Student: The target is complement C1q and tumor necrosis factor-related protein 9 from Acanthomorphata, possibly a single domain. Its sequence is: MDPGRGDNSGEGSAYAEGVVAFTAKLAQADSYPCHTGVLKFANVSINEGDAYNPETGIFTCPVDGFYHFMVHMSVYGRAQCAICKNGDTVVSLYHTSLPDKCSQVASVSGVVKLAQNDKVWVSTWGPGRNDFFTSPDNESIFVGYRLG

The starting antibody Fv is: VH: EVQLQESGPSLVKPSQTLSLTCSVTGDSITLNYWSWIRKFPGNKLEYMGYIFSSRTSDYHPSLKSRISITRDTSKNQYYLQLNSVTTEDTATYYCARDLLDYWGQGTSVTVSS VL: DIVLTQSPATLSVTPGDSVSLSCRASQSIDYYLHWYQQKSHESPRLLIKYAKELVSGIPSRFSGSGSGTDFTLSINSVETEDFGMYFCQQNDDDPVTFGGGTKLEIK

Co-folded model of the target and the binder:
Amino acid sequence: MDPGRGDNSGEGSAYAEGVVAFTAKLAQADSYPCHTGVLKFANVSINEGDAYNPETGIFTCPVDGFYHFMVHMSVYGRAQCAICKNGDTVVSLYHTSLPDKCSQVASVSGVVKLAQNDKVWVSTWGPGRNDFFTSPDNESIFVGYRLG
Amino acid sequence: EVQLQESGPSLVKPSQTLSLTCSVTGDSITLNYWSWIRKFPGNKLEYMGYIFSSRTSDYHPSLKSRISITRDTSKNQYYLQLNSVTTEDTATYYCARDLLDYWGQGTSVTVSS
Amino acid sequence: DIVLTQSPATLSVTPGDSVSLSCRASQSIDYYLHWYQQKSHESPRLLIKYAKELVSGIPSRFSGSGSGTDFTLSINSVETEDFGMYFCQQNDDDPVTFGGGTKLEIK
């Protein structure tokens, strides 16, 4: 093992080189309606390439390519959110409970072509309520990674 | 600091189209949904609708047939168009962000012959 | 449409009085009720969100309570800058609606 070679290909990091991937979760403090427009998934478990900013909730594309994003929201009632690229909707979800409120999951995903510095985020849309929540057994997550 | 400023005509004739502009500084309009609200004489407030993206907007059911809300991200502006106005559309018109946490100063519009 | 009924329509008080303003919804809206203040010649200002959450920068003499159909905005020891219109607004169901308002005026 030669730590002084000055490249990443030899240090068991070949799978990490060029990797862009994140998994971020809503904090329990954000379990009730979120009202910032952009949803800030502040609990980051993976952020390879450091492209996701938990303080803004915005992914910034570090290298051209095709990317997969998904959002899985735990909901108690209603959810209206979308995955956005540069301020336009990529994919959108709209979820309401049947006649009574119950705990459910609403999910949407999509593949997008990104150029360097393109921005991707999850945002609510419109003034209506959203019933997102997070608990140890019911998580709300935002995931993204580069396909190539 | 986020600031919103309405502009447009103060007088419109019945049956014509009311067109208003909201200019936004201190924030990018791509990061939120953006609303129009009006306040009638007598202090009644009505939420008119919003724009979120090029494909996503929604309007008060009573206005759907004659309202359009659009945006221009290069100018950081969004717009209200209300067709076929009557004297009942006389109001102060406000633009606002998000959960209505930032409002413009409002612009008074009179619909009169 | 969800109708929000505010009472009283007008409330005349002396600075230093404590007051309560009522908002009643035509159906349960859980806690999806927000309070705004509008002073003369100003834009509305958000005071309370989600029935009880005081917005940053709003004086602590303002508070909100209630859930379901009955909601209250309270002002402890009214100050001269508090006079104006107060509106409630719901976002539990579409369309978003406002109450008819309560005018708080000097006695």
């Amino acid at each position: 093992m030669d730590p002084g070679r000055g490249d990443n290909s030899g240090e068991g990091s070949a799978y990490a080189e060029g990797v862009v991937a994140f998994t971020a979760k809503l904090a329990q403090a954000d379990s009730y309606p979120c009202h910032t427009g952009v949803l800030k998934f502040a609990n980051v478990s993976i952020n390879e390439g450091d492209a996701y900013n938990p303080e803004t909730g915005i992914f910034t594309c570090p290298v051209d390519g095709f990317y997969h994003f998904m959002v899985h929201m735990s909901v108690y009632g209603r959810a209206q959110c979308a995955i956005c690229k540069n301020g336009d909707t990529v994919v959108s979800l709209y979820h309401t409970s049947l006649p009574d409120k119950c705990s459910q999951v609403a999910s949407v995903s999509g593949v997008v072509k990104l150029a360097q510095n393109d921005k991707v985020w999850v945002s609510t849309w419109g003034p209506g309520r959203n019933d997102f929540f997070t608990s140890p057994d019911n998580e709300s997550i935002f995931v993204g990674y580069r396909l190539g | 600091e986020v600031q919103l400023q309405e502009s447009g005509p103060s007088l419109v004739k019945p049956s014509q189209t009311l067109s208003l502009t909201c200019s936004v500084t201190g924030d990018s309009i791509t990061l939120n949904y953006w609303s129009w609200i009006r306040k009638f004489p007598g202090n009644k407030l009505e939420y008119m609708g919003y724009i979120f993206s090029s494909r996503t907007s929604d309007y008060h059911p009573s206005l759907k047939s004659r309202i359009s809300i659009t945006r221009d991200t290069s100018k950081n502006q969004y717009y209200l168009q209300l067709n076929s106005v009557t004297t009942e559309d006389t109001a102060t018109y406000y633009c606002a962000r998000d959960l209505l946490d930032y409002w413009g100063q409002g612009t008074s519009v009179t619909v009169s012959s | 449409d969800i109708v929000l009924t505010q009472s009283p329509a007008t409330l005349s008080v002396t600075p230093g009085d404590s007051v309560s303003l009522s908002c009643r919804a035509s159906q349960s809206i859980d806690y999806y009720l927000h309070w705004y203040q509008q002073k003369s010649h100003e834009s509305p200002r958000l005071l309370i969100k989600y029935a009880k959450e005081l917005v940053s920068g709003i004086p602590s003499r303002f508070s909100g309570s209630g859930s379901g159909t009955d909601f209250t905005l309270s002002i402890n020891s009214v100050e001269t800058e508090d006079f104006g219109m107060y509106f409630c607004q719901q976002n539990d169901d579409d369309p978003v609606t406002f109450g008819g308002g309560t005018k708080l005026e000097i006695k």

Where is the site?

Tutor: It spans several strands and nearby loops. Broadly, VH faces target Cys84 to Thr89 and Trp121 to Pro127, while VL faces Pro33, Arg78, Lys101 and Pro127 to Asp131. Numbering is sequential along each chain. All structures and binding effects here are computed, not observed.

Student: Does VH Thr56Ile show enhanced affinity over the starting design?

Tutor: No, predicted affinity is comparable. In CDR-H2, threonine rests against target Trp125, and isoleucine also reaches Thr89. However, VL Asp30 loses its salt bridge to target Lys101, and VL Asp92 a backbone hydrogen bond to Arg129.

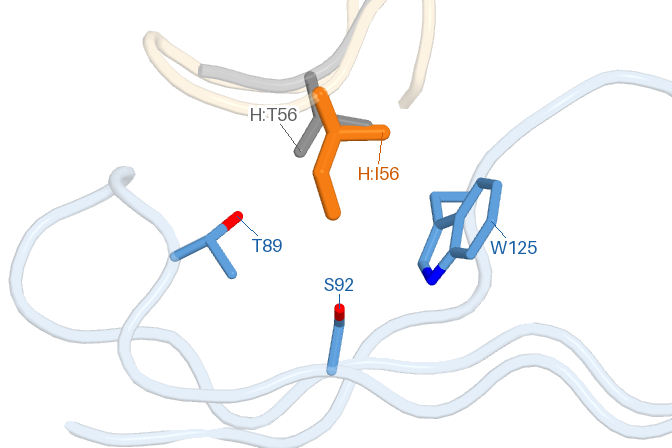
VH Thr56Ile near target Thr89, Ser92 and Trp125, with the old side chain gray, the new one orange and target residues blue. Each close-up shows one of several predicted models, with close polar atoms joined by dashes; some don't hold up in repeat predictions, and the text doesn't count them.

Student: Does VH Thr56Arg make it a weaker binder?

Tutor: No, modelled binding is about unchanged. Arginine also lies against target Trp125, so this position seems tolerant of quite different side chains. VL Asp93 gains a salt bridge to target Arg78, while the VL Asp92 backbone bond disappears again.

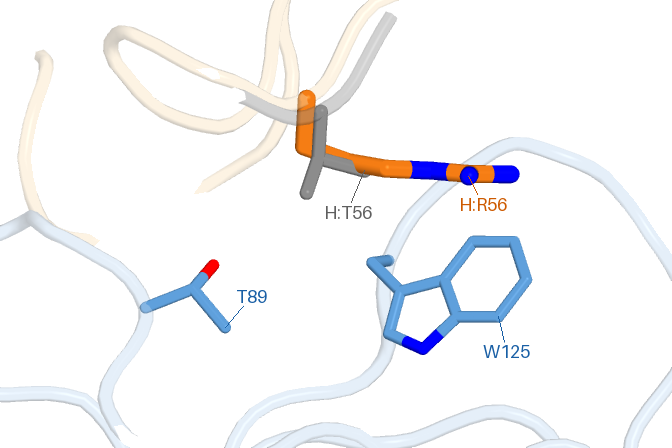
VH Thr56Arg near target Thr89 and Trp125.

Student: How does binding shift, if at all, with VL Asp92Leu?

Tutor: It shifts downward in the predictions. In CDR-L3, leucine still touches target Arg129, and the backbone hydrogen bond moves from there to Arg78, but the aspartate's salt bridge is gone. Although VL Asp30 now pairs with Arg129, this basic patch apparently favors an acid at VL 92.

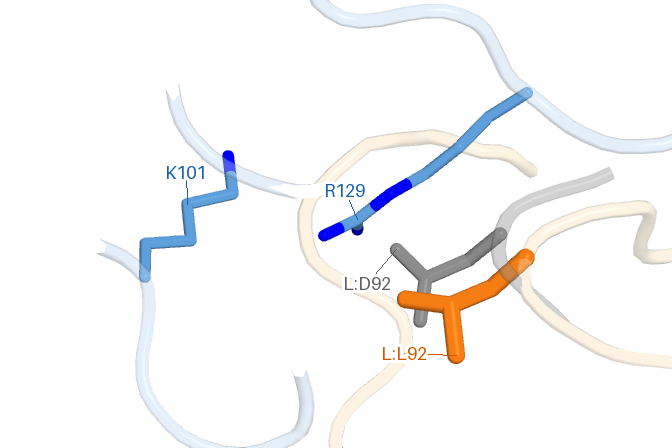
VL Asp92Leu near target Lys101 and Arg129.

Student: Any binding penalty from VL Tyr32Thr?

Tutor: None predicted, and no bonus either. This CDR-L1 position keeps touching target Arg129 but loses its hydrogen bond to Asp131, and the VL Asp92 backbone bond goes too. New links may compensate: VL Asp30 to target Arg129, and VL Tyr50 to the target Pro33 backbone.

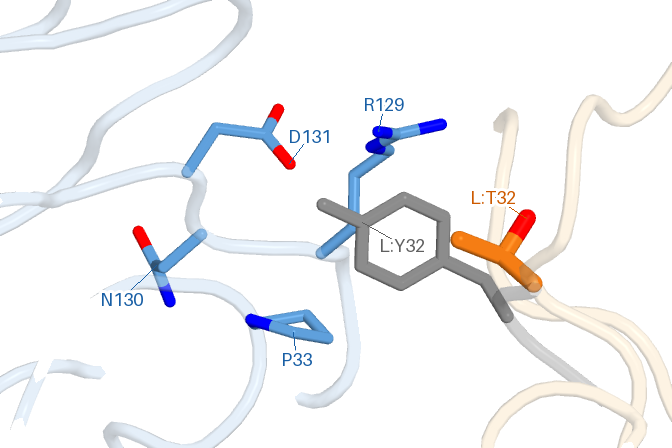
VL Tyr32Thr near target Pro33, Arg129, Asn130 and Asp131.

Student: Would VH Leu31Val + VH Phe52Leu + VL Asn91Thr make binding worse or better?

Tutor: Far worse, by prediction. Valine keeps target Trp121 but no longer reaches Val38. Leucine keeps Trp125 but loses the phenylalanine's contacts with Cys84 and Ser123. Threonine touches Pro127 and trades backbone partners Pro127 and Arg129 for Gly128. Thinner packing is a plausible cause, though no change is isolated.

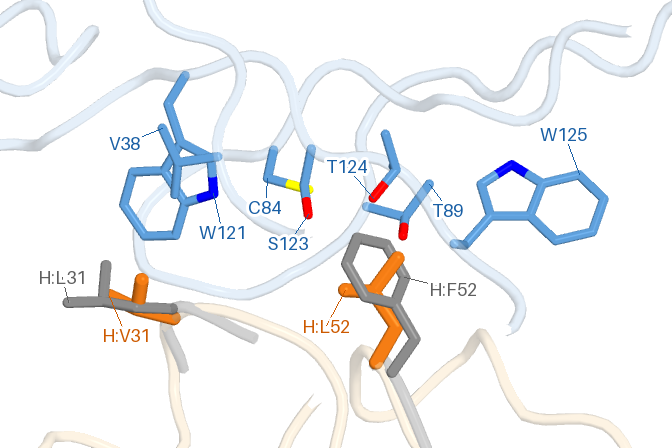
VH Leu31Val + VH Phe52Leu near target Val38, Cys84, Trp121, Ser123 and Trp125.

Student: Does VH Thr56Ile + VL Asp92Glu + VL Pro95Asp enhance affinity?

Tutor: Yes, predicted affinity is enhanced, and this becomes the running best. Isoleucine again adds target Thr89, glutamate keeps only the Arg129 salt bridge, and VL 95 makes no lasting contact before or after. Nearby, VL Asp93 gains contact with target Arg78, and VL Asp94 with Gln80 and Pro127. Since isoleucine alone is neutral, CDR-L3 may be settling differently, but no single change earns the credit.

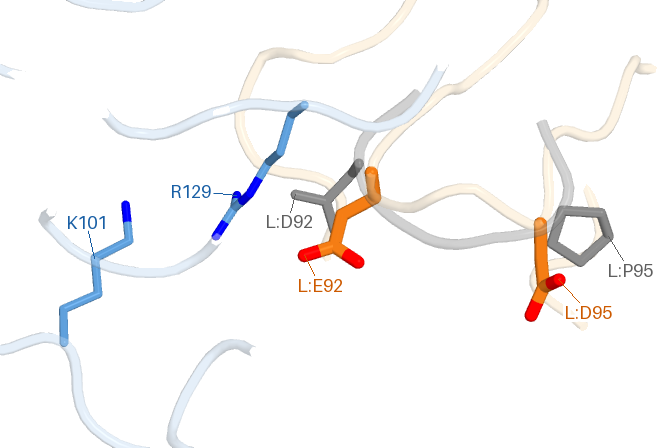
VL Asp92Glu + VL Pro95Asp with target Lys101 and Arg129.

Student: Does VH Ser53Gly weaken the running best?

Tutor: No, computed binding stays about level. Serine leans on target Asp88 and hydrogen-bonds to Thr89, whereas glycine only grazes Gly87 and Asp88. VH Ile56 also loses Thr89. These contacts appear dispensable.

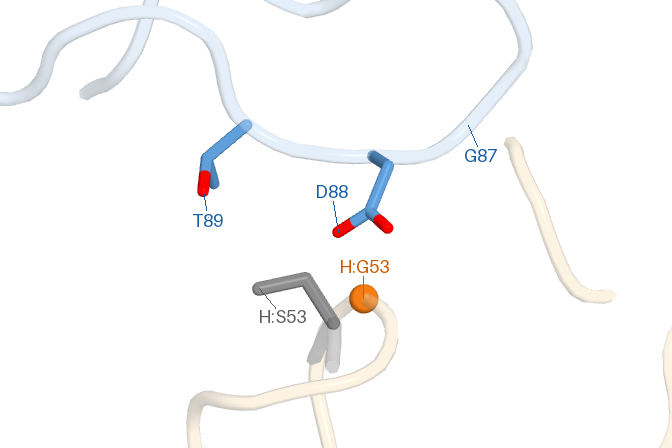
VH Ser53Gly near target Gly87, Asp88 and Thr89.

Student: Which way does binding shift with VL Asp94Asn?

Tutor: Upward, as predicted, making this the new running best. Asparagine retains the hydrogen bonds to target Gln80 and the Gly128 backbone, and the contact with Pro127. It gives up the Arg78 salt bridge, which VL Glu92 takes over, while VL Asp93 stops touching Arg78. Removing one of four consecutive acids may ease repulsion within the loop.

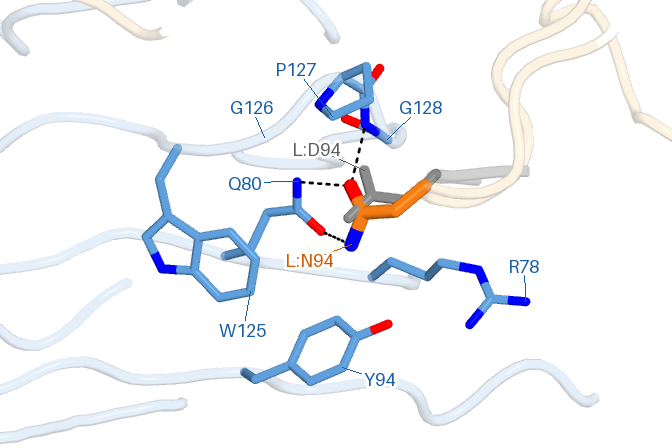
VL Asp94Asn near target Arg78, Gln80, Pro127 and Gly128.

Student: Any penalty from VH Phe52Trp?

Tutor: Yes, a large predicted penalty. Tryptophan touches the same target Cys84, Ser123 and Trp125, but other contacts fail: VH Tyr47 with target Pro127, VH Ser53 with Asp88, and VH Arg55 with the Thr89 backbone. The larger ring probably pushes its neighbors out of place.

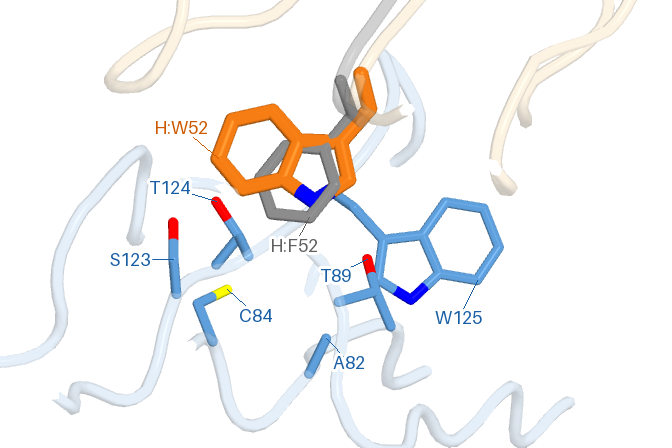
VH Phe52Trp near target Cys84, Thr89, Ser123 and Trp125.

Student: Would VH Leu31Lys + VL Asn91Leu + VL Glu92Asp bind worse or better?

Tutor: Worse, the predictions say. Lysine keeps target Val38 and Trp121 but brings charge to a hydrophobic patch. Leucine cannot make the asparagine's hydrogen bond to the Pro127 backbone. Aspartate bridges to Arg129 but not Arg78, and VH Asp98 loses its bond to target Thr36. Any of these could contribute.

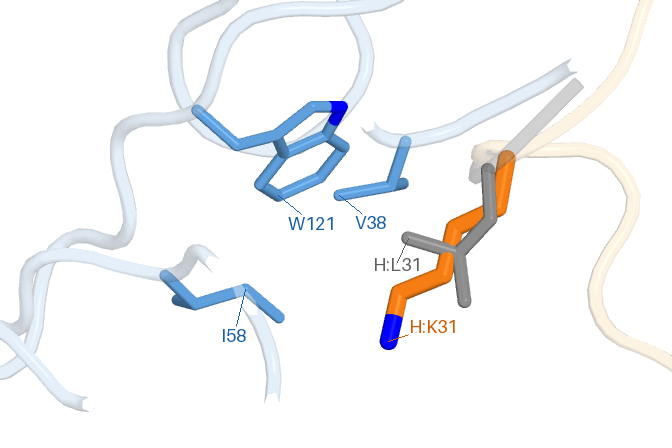
VH Leu31Lys near target Val38, Ile58 and Trp121.

Student: Does VH Tyr33His + VL Asp30Gly + VL Asn94Gly enhance affinity over the running best?

Tutor: No, expected affinity is diminished. Histidine keeps target Gly126 but loses Pro127. VL Gly30 forfeits salt bridges to target Lys101 and Arg129, VL Gly94 loses hydrogen bonds to Gln80 and Gly128, and VL Glu92 lets go of Arg78. We cannot apportion the loss.

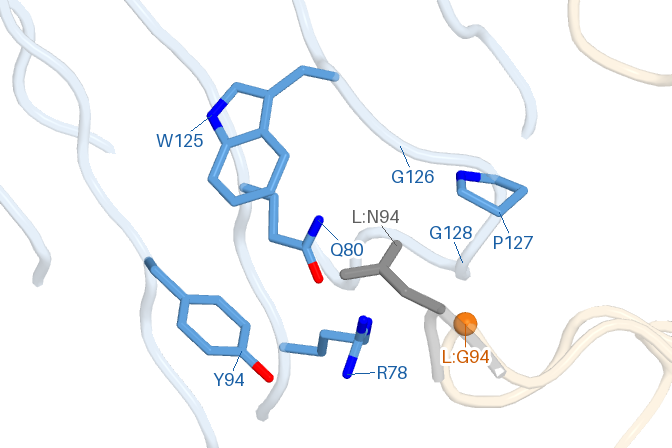
VL Asn94Gly near target Arg78, Gln80, Pro127 and Gly128.

Student: Does VH Thr30Met + VH Phe52Asp + VL Glu92Tyr make a weaker binder?

Tutor: Yes, far weaker as modelled. Methionine keeps target Trp121 and swaps Gly87 for Asn86. Aspartate keeps Trp125 but loses Cys84 and Ser123, and tyrosine forfeits both arginine salt bridges. VH Ser53 and Ser54 lose bonds to target Thr89 and Asp88, although VH Arg55 gains a bridge to Asp88. This fits earlier mutants replacing VH Phe52 or the VL 92 acid, without isolating either.

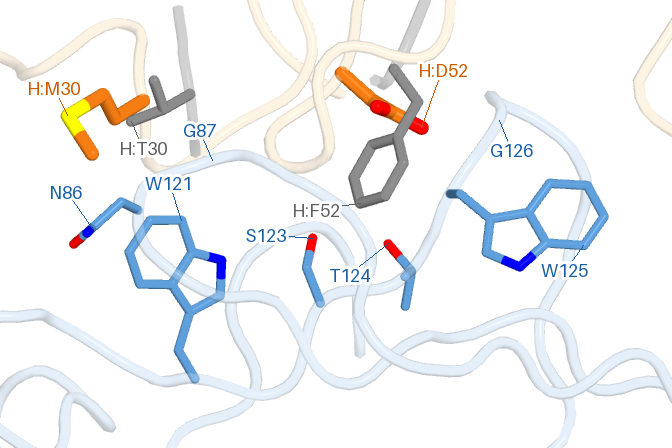
VH Thr30Met + VH Phe52Asp near target Asn86, Gly87, Trp121, Ser123 and Trp125.

Student: Does binding shift with VH Asp98Gly?

Tutor: It doesn't shift appreciably in the predictions. CDR-H3 loses its hydrogen bond and most of its contact with target Thr36. Meanwhile, VH Tyr33 gains target Trp125 and VH Phe52 gains Ala82, perhaps offsetting that.

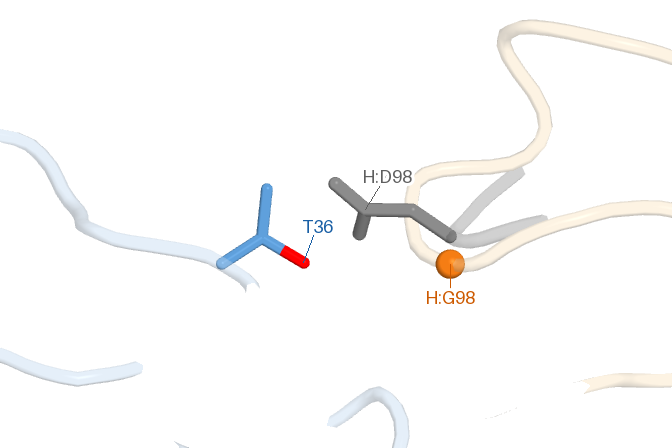
VH Asp98Gly near target Thr36.

Student: Any penalty from VL Glu92Asp alone?

Tutor: None predicted, nor a bonus. Aspartate packs less against target Arg129 but keeps salt bridges to both Arg78 and Arg129. Charge seems to matter more than length, which points to VH Leu31Lys, VL Asn91Leu or the combination as the cause of that earlier decline.

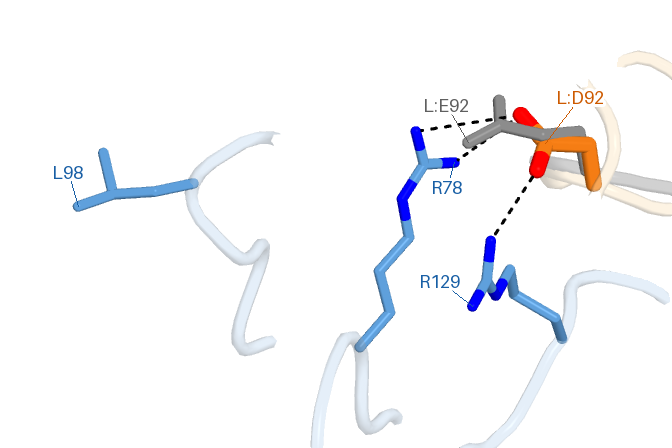
VL Glu92Asp near target Arg78, Leu98 and Arg129.

Student: Which design is best overall?

Tutor: The one carrying VH Thr56Ile + VL Asp92Glu + VL Asp94Asn + VL Pro95Asp. It has a confidently modelled interface and is predicted to bind far better than the start. Its sequence is: VH: EVQLQESGPSLVKPSQTLSLTCSVTGDSITLNYWSWIRKFPGNKLEYMGYIFSSRISDYHPSLKSRISITRDTSKNQYYLQLNSVTTEDTATYYCARDLLDYWGQGTSVTVSS VL: DIVLTQSPATLSVTPGDSVSLSCRASQSIDYYLHWYQQKSHESPRLLIKYAKELVSGIPSRFSGSGSGTDFTLSINSVETEDFGMYFCQQNEDNDVTFGGGTKLEIK

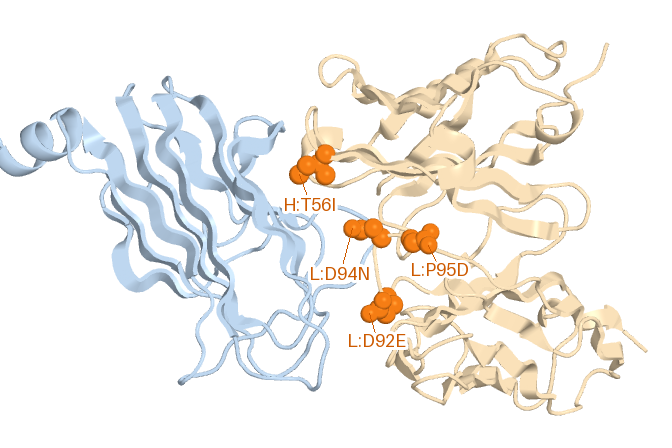
The final complex, with the target pale blue, the binder pale orange and side chains differing from the start as orange spheres.

Student: So what does this target want?

Tutor: The predictions favor phenylalanine at VH 52 against target Cys84, Ser123 and Trp125, either acid at VL 92 facing Arg78 and Arg129, and a neutral amide at VL 94 bonding to Gln80 and Gly128. With less certainty, since they change only in combinations, they favor keeping VH Leu31 on target Val38 and Trp121, VH Tyr33 and VL Asn91 at Pro127, and VL Asp30 near Lys101 and Arg129. VH 53, 56 and 98 and VL 32 appear tolerant. The predictions argue against extra bulk at VH 52, probably against smaller or charged residues there too, and against removing the charge at VL 92.